User: The target is a START domain-containing protein from Phytophthora.

Target sequence: MSAGRLRDEHYRYIDVQGAEAYERHAGQEFEVSELVTGSPSAVFDAWIHDVWLAGGDQVHEGTGRGYVGSVRRVPLGVEEEILSAGLPEESAQDQEDSSTKISSICYRVRKPGPFPLESHLAMVRFVDAGDPADRTPKTLVIWTVKTEMSRACNWLHCGGLVRLIFRTALKTFLRSLAKEAAKK

Starting binder: NELTREEIIERLEEILEELEEKREKGEGDPLETSRKIPMASVLLGFVKIGVKVTDEQFEDFLDWIDQ

Reply: All structures and outcomes here are predicted by computation, and none has been checked by experiment.

User: I only want substitutions that improve binding. Does R35I qualify?

Reply: It doesn't; predicted binding goes down. Arg35, in binder helix 2, rests against target Ala54 and hydrogen-bonds to its backbone. Isoleucine's side chain cannot make that bond, which may be why the mutant has no reliable modelled placement.

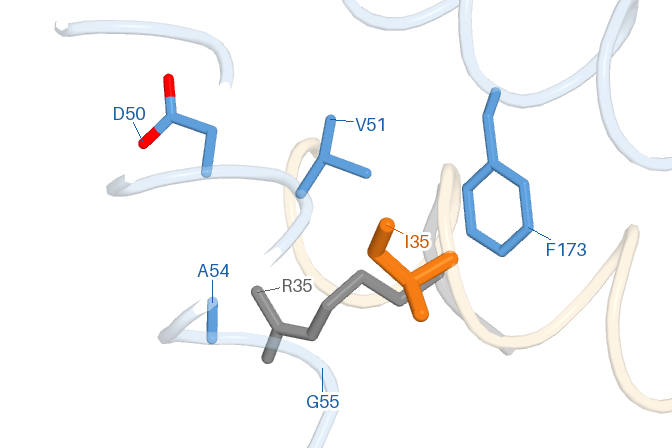
R35I is overlaid on the earlier pose near target Asp50 and Ala54, with the old side chain gray, the new orange and target residues blue. The close-ups each come from a single predicted structure, whose polar contacts are dashed; the discussion ignores those that don't recur across predictions.

User: Characterise the effect of S34A.

Reply: Favourable: predicted binding improves, making this the current lead. Binder residue 34 trades a hydrogen bond to target Ser176 for packing against Phe173, and binder Arg35 gains a bond to the target's Asp50 backbone. A small nonpolar group seems to suit this spot beside an aromatic ring.

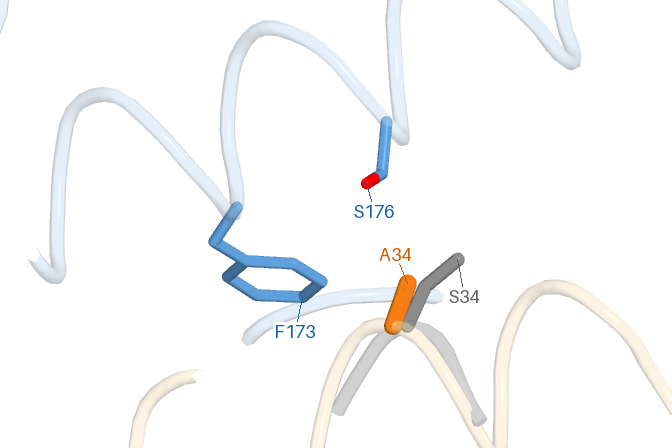
S34A is shown with target Phe173 and Ser176.

User: Does R35V hurt binding?

Reply: Yes, predicted binding falls sharply, with no dependable pose. In the current lead, Arg35 bonds to the backbone of target Asp50 and Ala54 and lies against Ala54 and Phe173. Valine, like isoleucine, probably lacks the necessary reach and hydrogen-bond donors.

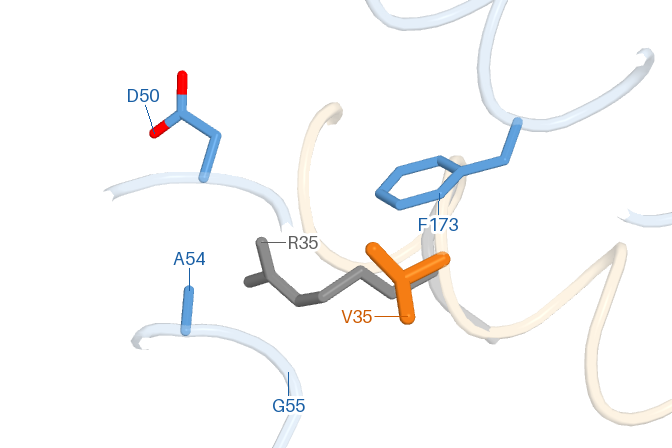
R35V is overlaid on the earlier pose near target Asp50, Ala54 and Phe173.

User: Does F46V with Q57E count as an improvement?

Reply: It doesn't; expected binding drops steeply, and the docking becomes uncertain. Binder Phe46, in helix 2, fills a hydrophobic patch of target Phe115, Pro116, Val162, Ile165 and Phe166, while Gln57, in helix 3, touches target Pro114. Valine may underfill the patch, but the added charge could also be responsible.

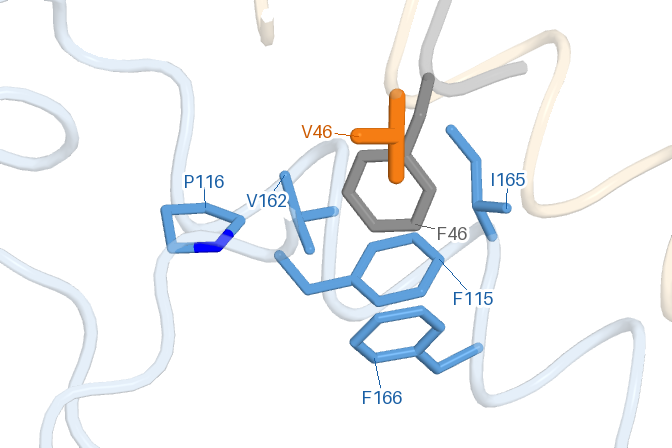
F46V is shown with target Phe115, Pro116, Val162, Ile165 and Phe166.

User: Characterise L31M, V42Y, F46V and F61W together.

Reply: Strongly unfavourable: modelled binding suffers, and no convincing complex emerges. In the current lead, Leu31 meets target Asp50 and Glu180, Val42 meets Phe115, Ile165 and Phe166, and Phe61 meets Pro75. Tyrosine and tryptophan might crowd their sites while Val46 leaves a gap, but no single cause is isolated.

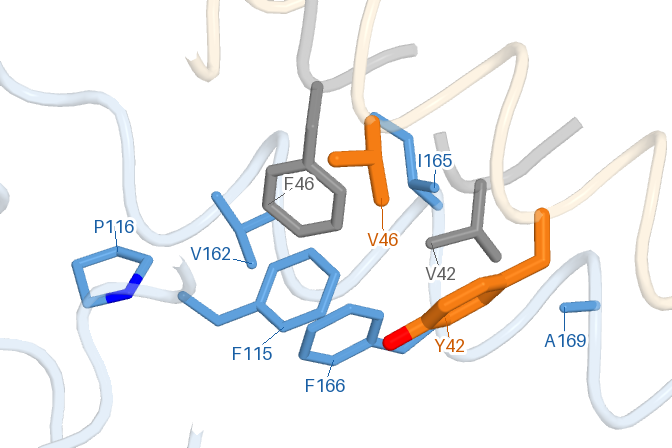
V42Y and F46V are shown with target Phe115, Ile165 and Phe166.

User: Does P30N with D60M hurt?

Reply: Yes, it badly hurts predicted binding and leaves the binder's placement unresolved. Binder Pro30 sits against target Glu180, whereas Asp60 has no consistent partner. Losing proline's rigidity could unsettle helix 2, though Met60 may contribute too.

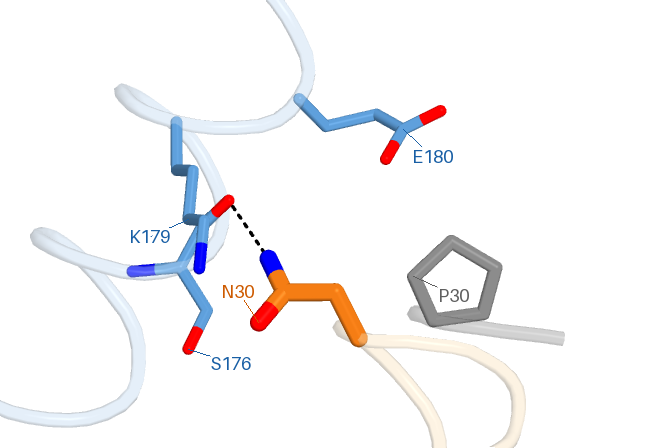
P30N is shown with target Ser176, Lys179 and Glu180.

User: Would A34L, R35Y, V42W and F46Y together qualify as a gain?

Reply: They wouldn't; computed binding goes far down, without a trustworthy pose. All four lie on the binding face of helix 2. The mutant loses the arginine that bonds to the target's backbone and adds bulk against target Phe173, Phe115 and Phe166. Either could be damaging.

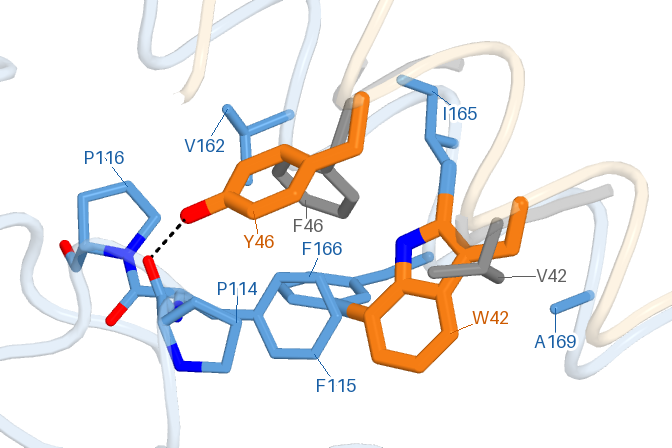
V42W and F46Y are shown with target Phe115, Val162, Ile165 and Phe166.

User: What is the effect of A34T with W64L?

Reply: Very unfavourable: predicted binding suffers, and the pose cannot be pinned down. Branched threonine may fit poorly where binder Ala34 meets target Phe173. Leucine also removes the broad ring that Trp64, in binder helix 3, lays against target Pro75. The two effects can't be separated.

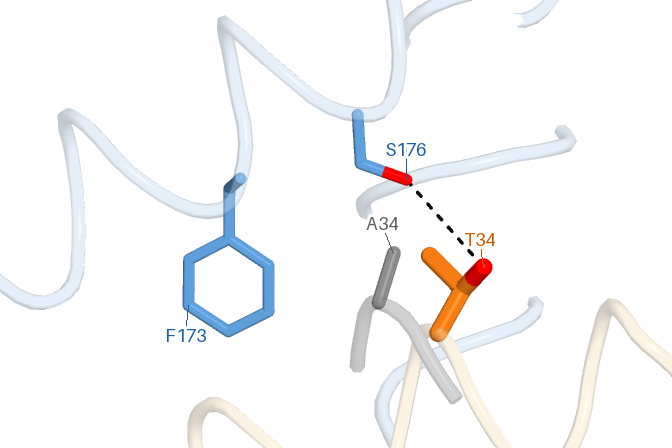
A34T is shown with target Phe173 and Ser176.

User: Does M39F with Q67R hurt binding?

Reply: No, it is predicted to help, and this mutant becomes the current lead. In helix 2, binder Met39 touches only target Pro75, whereas phenylalanine covers Val74, Pro75 and Leu76. At the binder's tail, Gln67 has no lasting contact, but arginine forms a salt bridge with target Asp57. Binder Val53 also gains contact with target Pro114. Better hydrophobic coverage and charge pairing could both contribute.

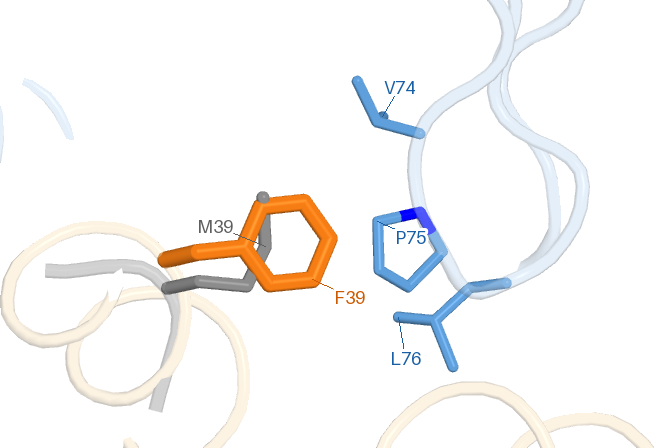
M39F is shown with target Val74, Pro75 and Leu76.

User: Does V42L with I49T make the cut?

Reply: It doesn't; predicted binding declines. Binder Leu42 keeps valine's partners and adds target Ala169, and Arg35 picks up Gly55. Thr49 still meets target Leu161, though with less nonpolar surface than isoleucine. However, binder loop residues Val51 and Val53 lose target Pro116 and Pro114, respectively, which may outweigh the gains.

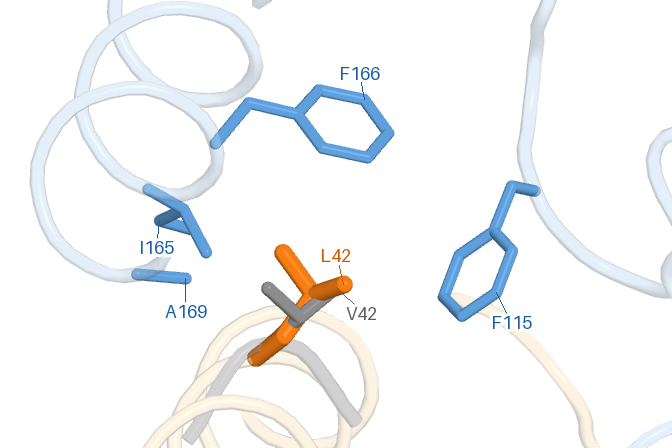
V42L is shown with target Phe115, Ile165, Phe166 and Ala169.

User: Characterise the effect of E32N.

Reply: Neutral: predicted binding is about the same, so the current lead stands. Although binder residue 32 lies in helix 2, neither glutamate nor asparagine steadily touches the target, so its charge seems to matter little.

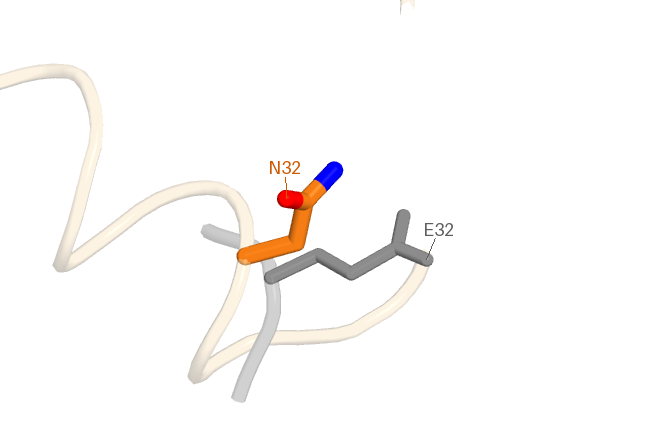
E32N is shown with no target residue close enough to draw.

User: Does R23K with A34E hurt?

Reply: Yes, modelled binding is much weaker, with no credible docking. Arg23, in binder helix 1, only grazes target Thr172, and lysine keeps its charge. The likelier culprit is Glu34, which puts a longer, charged side chain against target Phe173, though it isn't tried alone.

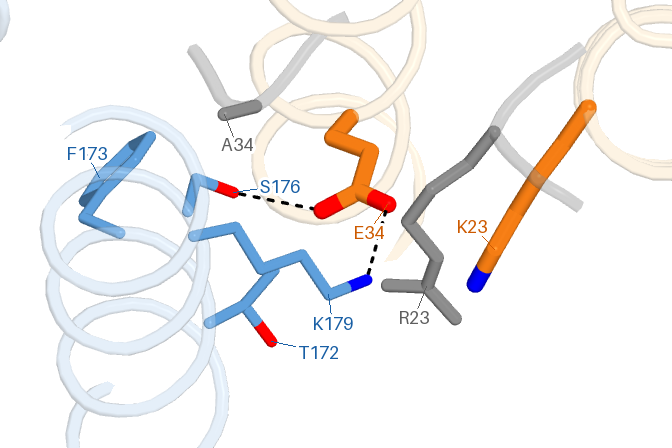
A34E and R23K are shown with target Thr172, Phe173, Ser176 and Lys179.

User: Does V53A qualify as an improvement?

Reply: It doesn't; expected binding goes down. Alanine in this binder loop still touches target Pro114, and binder Gln57 and Phe61 gain a backbone hydrogen bond and a packing contact, respectively, with target Leu76. The contacts don't explain the decline, although valine may support the loop better.

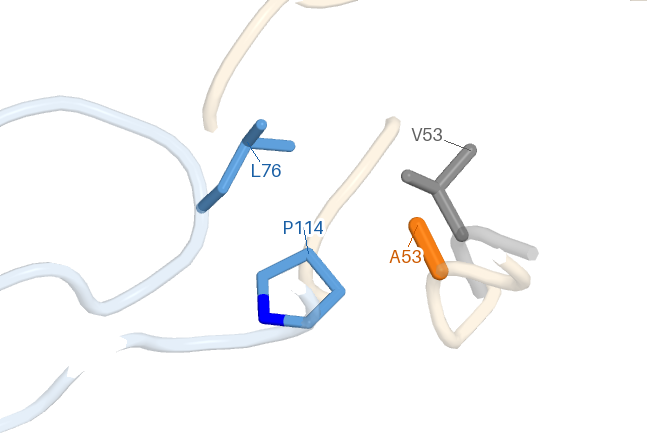
V53A is shown with target Leu76 and Pro114.

User: How would you characterise R23M, L31F, S41P and F61L combined?

Reply: Highly unfavourable: predicted binding suffers, and no reliable arrangement appears. Binder Arg23 and Ser41 merely brush target Thr172 and Ile165, but proline at 41 could kink helix 2. Phe31 may crowd target Asp50 and Glu180, and Leu61 removes a ring from target Pro75. Any of these might matter.

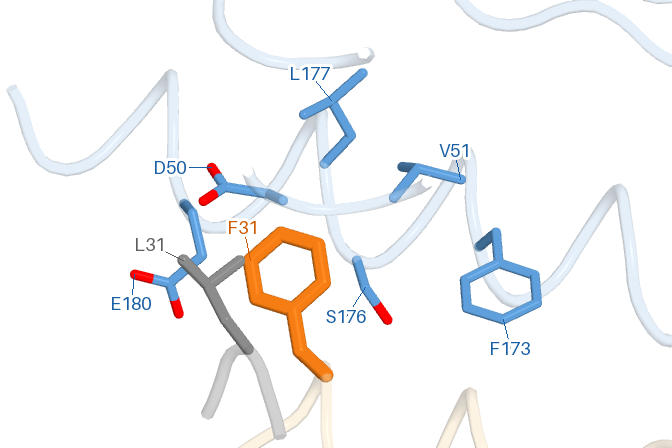
L31F is shown with target Asp50, Phe173, Leu177 and Glu180.

User: Does F46L hurt binding?

Reply: No, it helps in the predictions, and it becomes the current lead. Binder Leu46 retains target Phe115, Val162 and Phe166 while giving up Pro116 and Ile165, so the contacts alone don't explain the gain. Leucine may fit more comfortably than the rigid ring while reaching further than valine.

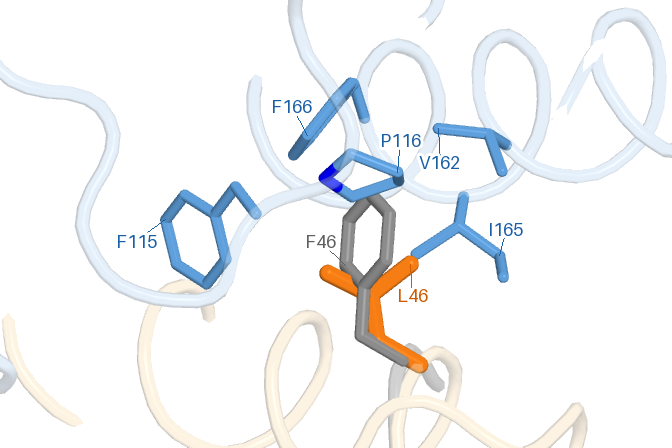
F46L is shown with target Phe115, Pro116, Val162, Ile165 and Phe166.

User: Do E2N, L12T, P38A and T54S together qualify?

Reply: They do; predicted binding goes up, and all four are kept. Binder positions 2, 12 and 54 make no steady target contact before or after. Ala38 keeps proline's contact with target Ala169 but loses Phe173, while binder Leu31 gains target Ser176 and Leu177. Removing proline may relax helix 2, but that substitution can't be credited alone.

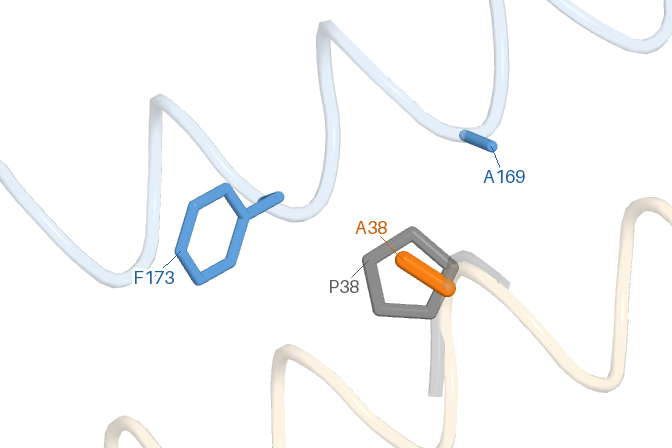
P38A is shown with target Ala169 and Phe173.

User: Which design is best overall?

Reply: That last mutant, which has a confidently modelled interface and far better predicted binding than the start. It carries E2N, L12T, S34A, P38A, M39F, F46L, T54S and Q67R.

Final sequence: NNLTREEIIERTEEILEELEEKREKGEGDPLETARKIAFASVLLGLVKIGVKVSDEQFEDFLDWIDR

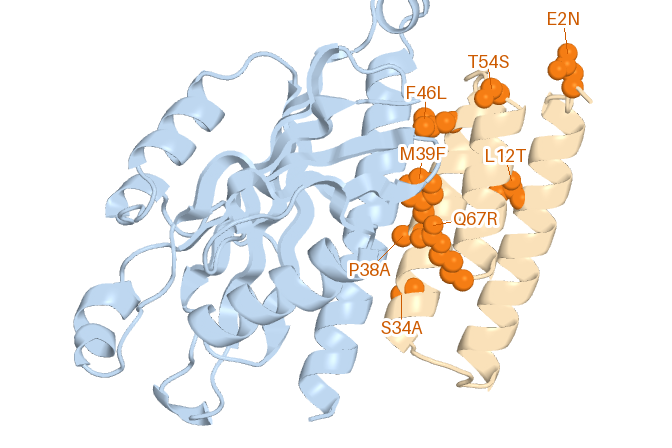
The final complex shows the target in pale blue and the binder in pale orange, with substituted side chains as orange spheres.

User: What does this target want from a binder?

Reply: The predictions favour a largely hydrophobic face on binder helix 2. Pro30 and Leu31 sit by target Glu180, small alanines at 34 and 38 meet Phe173 and Ala169, and aromatic Phe39 covers Val74 through Leu76, alongside Leu43. Medium aliphatic side chains, Val42, Leu46 and Ile49, occupy the target surface around Phe115, Phe166 and Leu161.

Beyond that helix, the favoured design keeps Val51 and Val53 against target Pro114, and the rings of Phe61 and Trp64 against Pro75. Binder Arg35 bonds to the target's Asp50 backbone, and Arg67 pairs with target Asp57.

The predictions argue most directly against replacing binder Arg35 with a branched hydrophobic residue or trimming Val53 to alanine. More tentatively, since the evidence comes from combined substitutions, they favour avoiding bulk or charge at 34, large aromatics at 42, valine at 46 and a new proline within helix 2.